# Side-chain changes in a nanobody against phosphoribosyl-dephospho-CoA transferase

The target was phosphoribosyl-dephospho-CoA transferase.

Target sequence: MAGRHALVWLRADAPSQALTPGAQPRLQAWFAAGFPAVVARRDGAEQPGQVRLGVPLPPAQGKQRIALCAQVSDIARSVPALALPEVISHAPPQWQAALHALQAQATAIGMQPRVFGSFAFQAVTGLPYVHAASDVDLLWTLDTPTQAHAVVTLLQQWEHVTARRADGELLLPDGNAVNWREYAGDAQQVLVKRNDGCRLLPRTALFPERCAA

Starting nanobody, numbered sequentially rather than by an antibody scheme: QVQLVESGGALVQPGGSLRLSCAASGFTGRINTMRWYRQAPGKEREWVAAIQRFVGLTTYEDSVKGRFTISRDDARNTVYLQMNSLKPEDTAVYYCAAYYAEWDGDSGIFLFVTHWGQGTQVTVSS

Folding the sequences together gives this model.
């Protein structure tokens, strides 16, 4: 099953029903073009075997998003968040130096972040999602507090040097995700996101102990 | 301006194989999906296969699954259709089609644009 931030492609000719009023013709054209949807938060009205999906459209006169439901059996391909090199080759010219620096710095600490959000949709569609004031949404899979601190330090320095903004999450060993800025703060409890919901956890609970062999 | 050039159509005996090519020129990076269609005499044009640009996902019409394979060469902007185990009912003019989207940020609307090639003839006959 596709998780949070995953891109999903439906089978050709799979039925899709827009939940957003008046959006059905645009939704049909979107999928006919071979473009993906993103997994959206469930609201409890989904029938068994359904998944809630969203199609964010490029910026125009405000944010626009088409909501839909689909059958899980109609998903032909699911891809997790994109590798940073895939995103760099499609990003606008004014972002190139900052993104190459990010890739180099991540490699230097042994990490490979993945990209979701507007940068990912621009990479897969070629449509103009990204502008100069955008945030790059990053997903960092990591196992230890030492790695989390290295990522926080990297991102704070990168933002300072490049004057660009990073958003996104640290994905922890048991599937909990926490916003990197919230992790970098000093709150005793942090909001943790999972595929099935959100909750507050104490900061000390973020990295569970490994089982003894 | 966009041009699609198909090639590789021929006369072939039943059970034979052919490889069709479709070279795209005049636009780069904007093609989202490449498709093959075919039109037999007296019939409507029907979809055969498609390949998506980013993930390379391929899809096939049921009657060609297992016999036809669509593939691509991104460096050359070329799409191929490998046709094996050809049958007389595969006789048709085969068309390449490119799909891409135009975005109008002022109105918040996109248009799906289809561009067609001129076709290449495949004849399967003993």
């Amino acid at each position: 099953m596709a998780g949070r931030h995953a891109l999903v492609w439906l089978r050709a000719d799979a039925p899709s029903q827009a939940l957003t009023p008046g959006a059905q013709p645009r939704l049909q054209a979107w999928f006919a073009a071979g473009f993906p949807a993103v997994v959206a938060r469930r609201d409890g009205a989904e029938q068994p075997g359904q998944v809630r999906l969203g199609v964010p459209l490029p910026p125009a006169q405000g944010k626009q998003r088409i909501a839909l439901c689909a059958q899980v059996s109609d998903i032909a391909r699911s891809v997790p968040a994109l590798a940073l090199p895939e995103v760099i080759s499609h990003a606008p010219p004014q972002w190139q130096a900052a993104l190459h620096a990010l890739q180099a710095q991540a490699t230097a600490i042994g990490m490979q972040p993945r990209v979701f959000g507007s940068f990912a949709f621009q990479a897969v569609t070629g449509l103009p999602y990204v502008h100069a004031a955008s945030d790059v949404d990053l997903l960092w899979t990591l196992d230890t507090p030492t790695q989390a601190h290295a990522v926080v330090t990297l991102l704070q320095q990168w933002e300072h040097v490049t004057a660009r903004r990073a958003d996104g999450e640290l994905l922890l060993p048991d599937g909990n995700a926490v916003n990197w800025r919230e992790y970098a703060g000093d709150a005793q409890q942090v909001l943790v996101k999972r595929n099935d919901g959100c909750r507050l956890l104490p900061r000390t609970a973020l990295f569970p102990e490994r089982c003894a062999a | 301006q966009v041009q699609l050039v198909e090639s590789g159509g021929a006369l072939v005996q039943p059970g034979g194989s052919l490889r069709l090519s479709c070279a795209a020129s005049g636009f780069t990076g904007r093609i989202n999906t490449m498709r093959w269609y075919r039109q037999a005499p007296g019939k409507e044009r029907e979809w055969v296969a498609a390949i998506q640009r980013f993930v390379g996902l391929t899809t096939y019409e049921d009657s060609v699954k297992g016999r036809f394979t669509i593939s691509r060469d991104d460096a050359r902007n070329t799409v191929y259709l490998q046709m094996n185990s050809l049958k007389p009912e595969d006789t048709a003019v085969y068309y390449c089609a490119a799909y891409y989207a135009e975005w109008d940020g002022d109105s918040g609307i996109f248009l799906f644009v289809t561009h067609w090639g001129q076709g290449t003839q495949v004849t399967v006959s003993s």

All structures and binding outcomes here were predicted by computation, and none was measured.

## 1. N to V at position 32

Changing N to V at position 32, in CDR1, was predicted to destabilize the complex greatly. N32 had rested against target F35 and hydrogen-bonded to the backbone of target T125. Valine is nonpolar and branches near the backbone, so it may have fitted poorly, but the variant had no reliable pose to inspect.

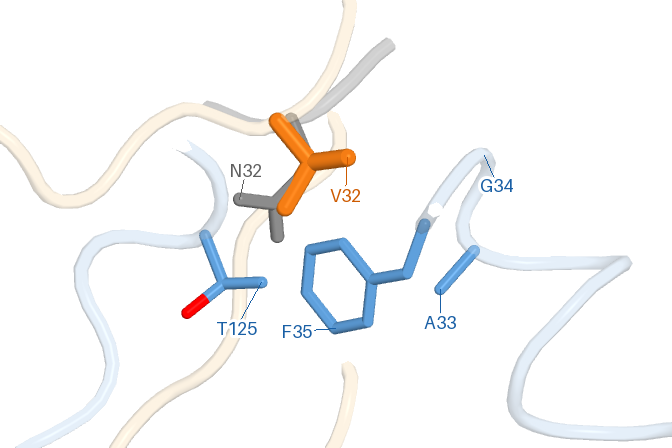
N to V at position 32 near target F35 and T125, with the old side chain gray, the new one orange and target residues blue. These views use one predicted model apiece and draw its polar contacts as dashes; only those that persist from model to model count as bonds in the text.

## 2. Q to N at position 52

With Q to N at position 52, in CDR2, the variant scored about level with the start. Glutamine had touched target G34, and the shorter asparagine hydrogen-bonded to that residue's backbone. Contacts also appeared elsewhere, including framework W47 with target A12 and D13. Either amide seemed acceptable, and Q52 stayed.

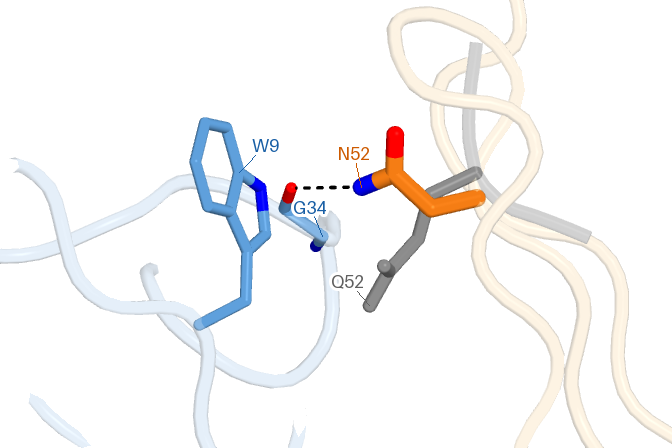
Q to N at position 52, with target W9 and G34.

## 3. A to L at position 101, F to W at position 110

Two CDR3 changes, A to L at position 101 and F to W at position 110, had a strongly negative predicted effect. A101 had contacted target F35, and F110 the target's helical R26 and W30. Larger side chains may have crowded these surfaces, but no dependable pose emerged, and neither change was tested alone.

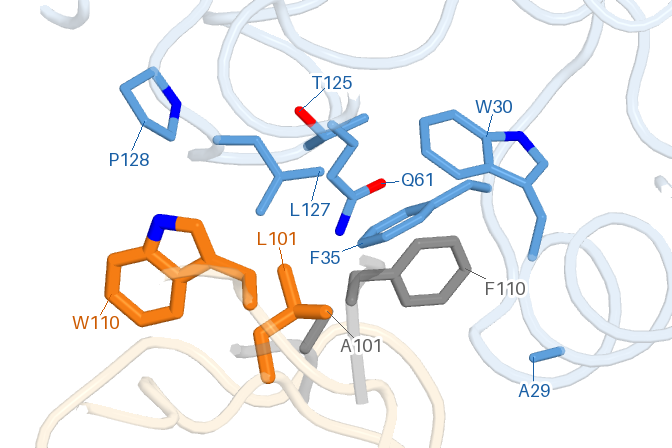
A to L at position 101 and F to W at position 110, near target W30, F35 and Q61.

## 4. N to H at position 32, F to M at position 110

Combining N to H at position 32 with F to M at position 110 made binding less likely, by the model. A ring replaced the amide beside target F35, and a flexible chain replaced the ring beside target W30. The new contacts were too uncertain to explain the loss.

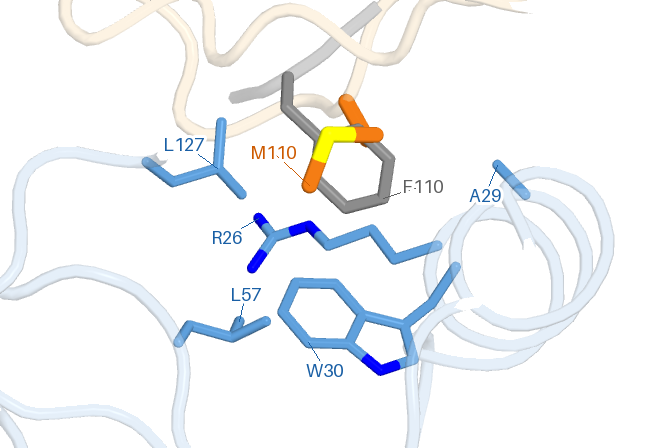
F to M at position 110, near target R26, W30 and L127.

## 5. F to T at position 110

The variant with F to T at position 110 scored above the start. Where phenylalanine had lain against target R26 and W30, threonine hydrogen-bonded to target Q61 and touched target L127. Its hydroxyl and methyl groups probably suited this mixed polar and nonpolar patch. Binder W103 also reached target Q61, and binder W47 met target A12. This became the best design so far.

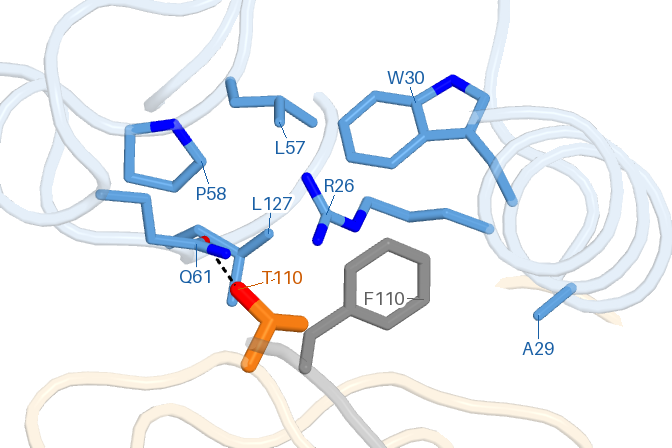
F to T at position 110, with target R26, W30, Q61 and L127.

## 6. R to Y at position 30

Changing R to Y at position 30, in CDR1, left the nanobody much less likely to bind, by the model. R30 had only grazed target G126, and the variant could not be placed reliably, so the contacts did not explain so large a drop.

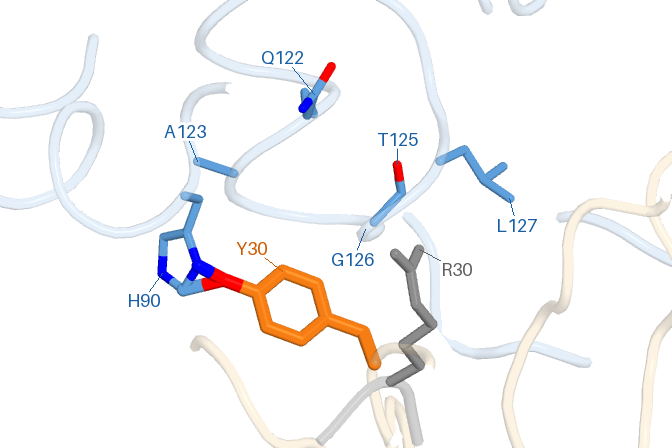
R to Y at position 30, near target H90, A123 and G126.

## 7. N to G at position 32, Q to G at position 52

Together, N to G at position 32 and Q to G at position 52 scored far below the best design so far. N32 had touched target F35, and Q52 target W9 and G34. Glycine removed both side chains and may have loosened both loops, though no trustworthy pose was available to check this.

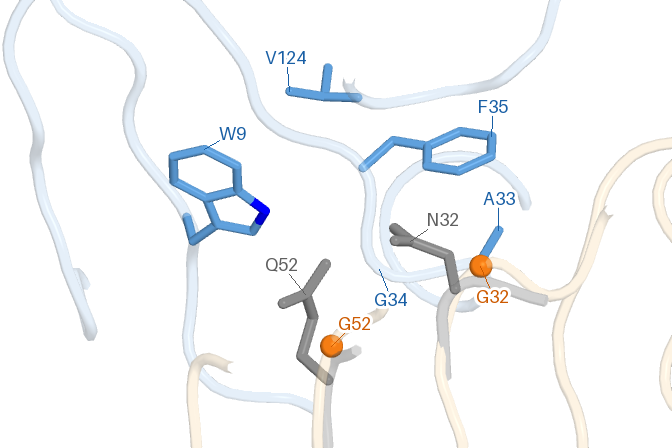
N to G at position 32 and Q to G at position 52, with target W9, G34 and F35.

## 8. T to S at position 33, Q to G at position 52

The predicted effect of T to S at position 33, in CDR1, with Q to G at position 52 was strongly negative. Threonine had touched target A33 and G34, whereas serine reached only target A33. Glycine kept neither of glutamine's contacts with target W9 and G34, and binder V55 lost its backbone hydrogen bond to target R77. Both variants containing G52 fared badly, which cast suspicion on it without isolating it.

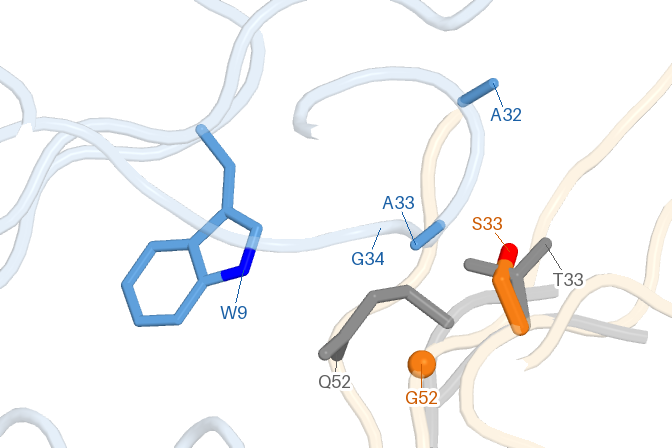
T to S at position 33 and Q to G at position 52, with target W9, A33 and G34.

## 9. N to L at position 32, F to A at position 112

Pairing N to L at position 32 with F to A at position 112, in CDR3, was predicted to destabilize the complex severely. F112 had covered the target's helical A29, W30 and A33, a surface alanine could hardly span, while leucine removed the amide beside target F35. Either change could have been responsible, and the pose was unresolved.

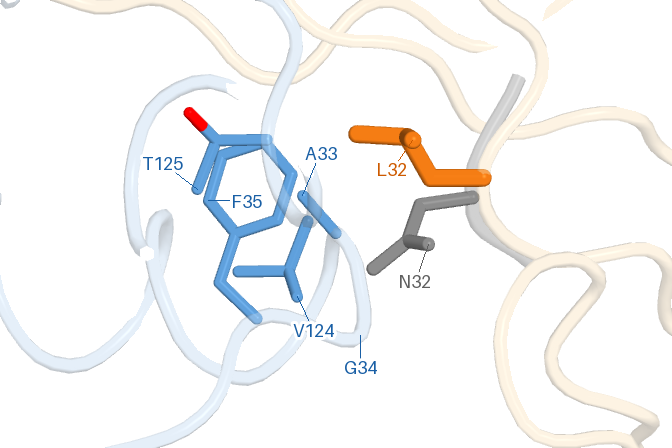
N to L at position 32, near target A33, F35 and T125.

## 10. V to E at position 55, T to Y at position 59

In CDR2, V to E at position 55 and T to Y at position 59 made binding far less likely, by the model. V55 had leaned on target W9 and bonded through its backbone to target R77, while T59 had just brushed target A12. Glutamate might pair with arginine, but no credible pose supported this. Charge beside the tryptophan or tyrosine's bulk could have hurt.

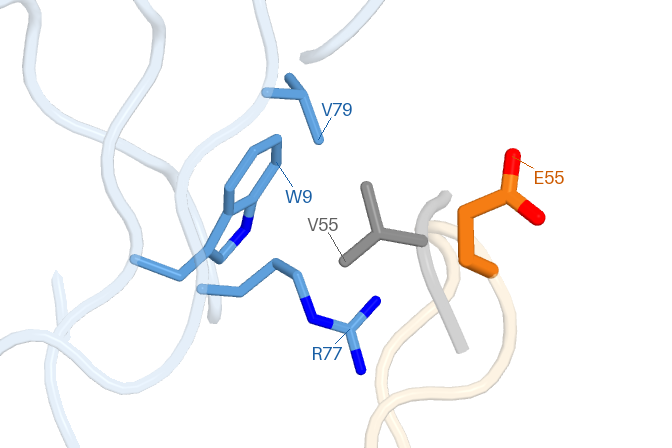
V to E at position 55 near target W9, R77 and V79, with the variant laid onto the earlier design's pose.

## 11. Y to R at position 100

Changing Y to R at position 100, in CDR3, had a positive predicted effect. Neither residue made lasting contact with the target, so the contacts offered no explanation; an influence on loop shape or overall charge was possible. R100 was carried forward with T110.

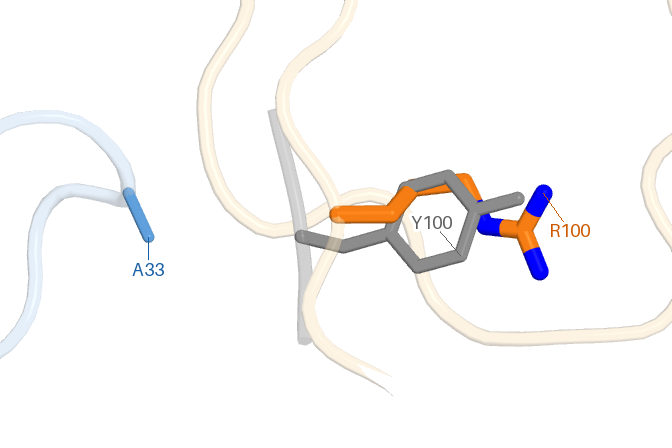
Y to R at position 100, with target A33.

## 12. T to A at position 33, V to Y at position 113

The combination of T to A at position 33 and V to Y at position 113, in CDR3, was predicted to stabilize the complex. Threonine's hydrogen bond to the backbone of target A33 gave way to nonpolar contact with that residue. Position 113 had no persistent target contact before or after.

Binder N32 gained contact with target A33, and binder R35 with target A12. Meanwhile, binder R30 and R35 lost hydrogen bonds to the target backbone, and binder Q52 left target G34. Closer packing may have outweighed these losses, but neither change could be credited alone. Both joined the best design so far.

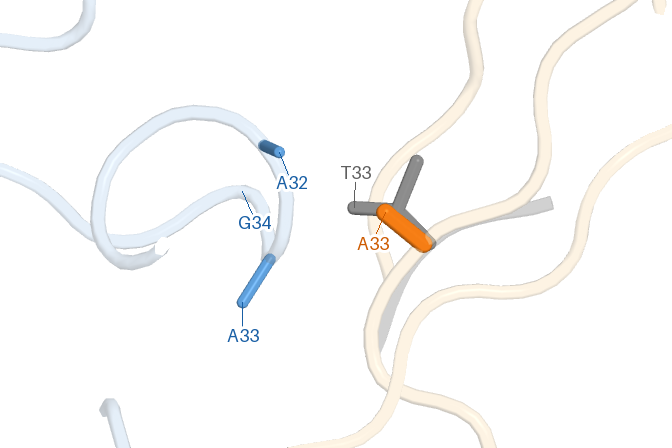
T to A at binder position 33, with target A32, A33 and G34.

## 13. F to I at position 54

With F to I at position 54, in CDR2, the variant scored far below the best design so far. Phenylalanine had sat against target L82, A123 and V124; isoleucine kept the latter two but exchanged L82 for H90. Binder Y99 gained contact with target A33, but binder N32 and A33 lost theirs, and binder L57 left target A76. The flat ring may have helped seat the whole nanobody.

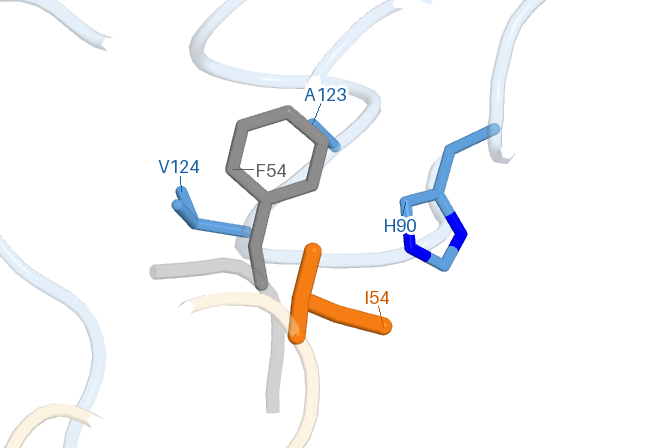
F to I at position 54 near target H90, A123 and V124, with the old binder laid onto the new pose.

## 14. A to Y at position 33

The predicted effect of A to Y at position 33 was negative. Tyrosine touched target G34 as well as target A33, and binder R30 regained a hydrogen bond to the backbone of target A123. However, binder N32 and R35 lost the contacts gained in variant 12, suggesting that the large ring held its neighbors away.

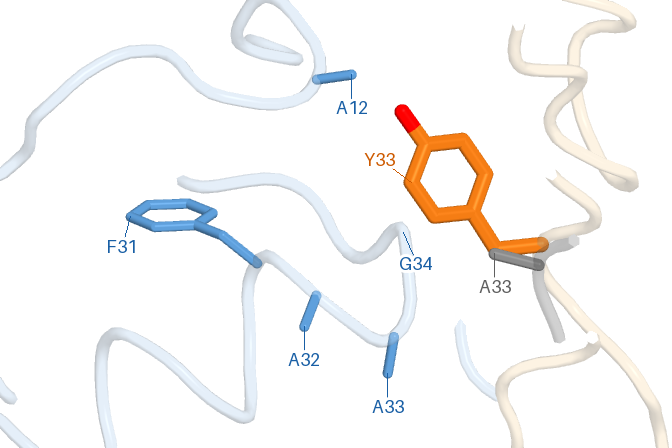
A to Y at binder position 33, near target A12, A33 and G34.

## 15. A to G at position 33, T to F at position 110

Changing A to G at position 33 and T to F at position 110 was predicted to destabilize the complex markedly. Glycine traded alanine's packing for a hydrogen bond between its backbone and that of target A33. Phenylalanine touched target W30, L57, P58 and L127 but could not hydrogen-bond to target Q61, which also lost contact with binder W103. This agreed with variant 5, although glycine may have contributed.

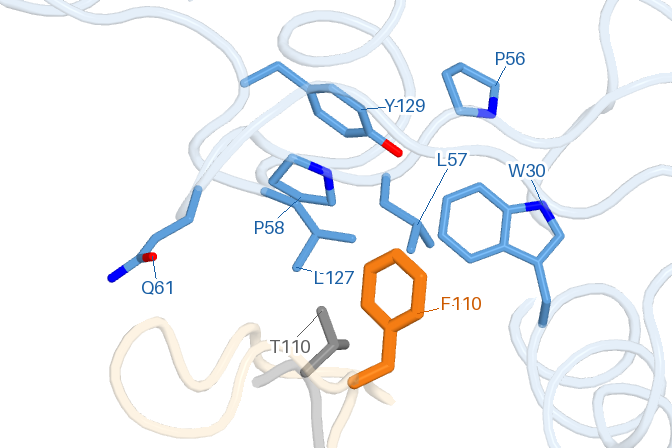
T to F at position 110, with target W30, P58, Q61 and L127.

## 16. N to M at position 32, W to Y at position 103

The variant with N to M at position 32 and W to Y at position 103, in CDR3, scored below the best design so far. Methionine kept contact with target F35 but not target A33. Tryptophan had spanned target P58, A60, Q61 and P128, whereas the smaller tyrosine reached only A60 and P128. New hydrogen bonds from binder R30 and Q52 apparently did not compensate, and either change could have caused the decline.

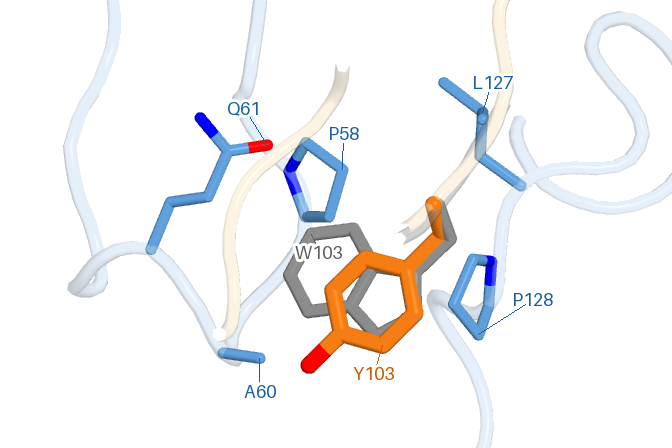
W to Y at position 103, with target P58, A60, Q61 and P128.

## The final design and what the target wants

Variant 12 was the best overall, scoring far above the start with a confidently predicted interface. It carried T to A at position 33, Y to R at position 100, F to T at position 110 and V to Y at position 113.

Final sequence: QVQLVESGGALVQPGGSLRLSCAASGFTGRINAMRWYRQAPGKEREWVAAIQRFVGLTTYEDSVKGRFTISRDDARNTVYLQMNSLKPEDTAVYYCAAYRAEWDGDSGITLFYTHWGQGTQVTVSS

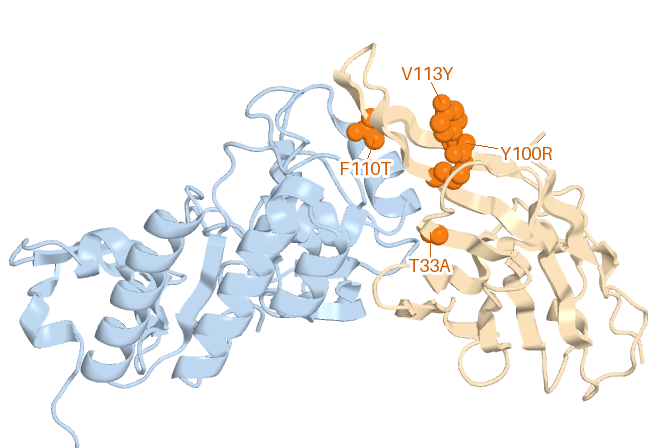
The final complex, with the target pale blue, the binder pale orange and side chains that differ from the start as orange spheres.

The predictions favored a largely nonpolar interface carried by three binder aromatics: F54 on target L82, A123 and V124; W103 across target P58, A60, Q61 and P128; and F112 on target A29, W30 and A33. Of these, only F54 was tested alone. Binder V55 and L57 added aliphatic contact with target W9.

Elsewhere, the model preferred compact residues: N32 and A101 beside target F35, alanine at binder position 33 against target A33, and T110 with its hydrogen bond to target Q61. It also favored arginine at binder positions 30 and 100, for reasons the contacts left unclear.

The predictions argued against replacing binder N32, shrinking the three aromatics, adding bulk at positions 33, 101 or 110, and putting glycine at positions 32, 33 or 52, although much of that evidence came from paired changes. Extra contacts or hydrogen bonds did not reliably improve predicted binding, especially when existing packing was lost.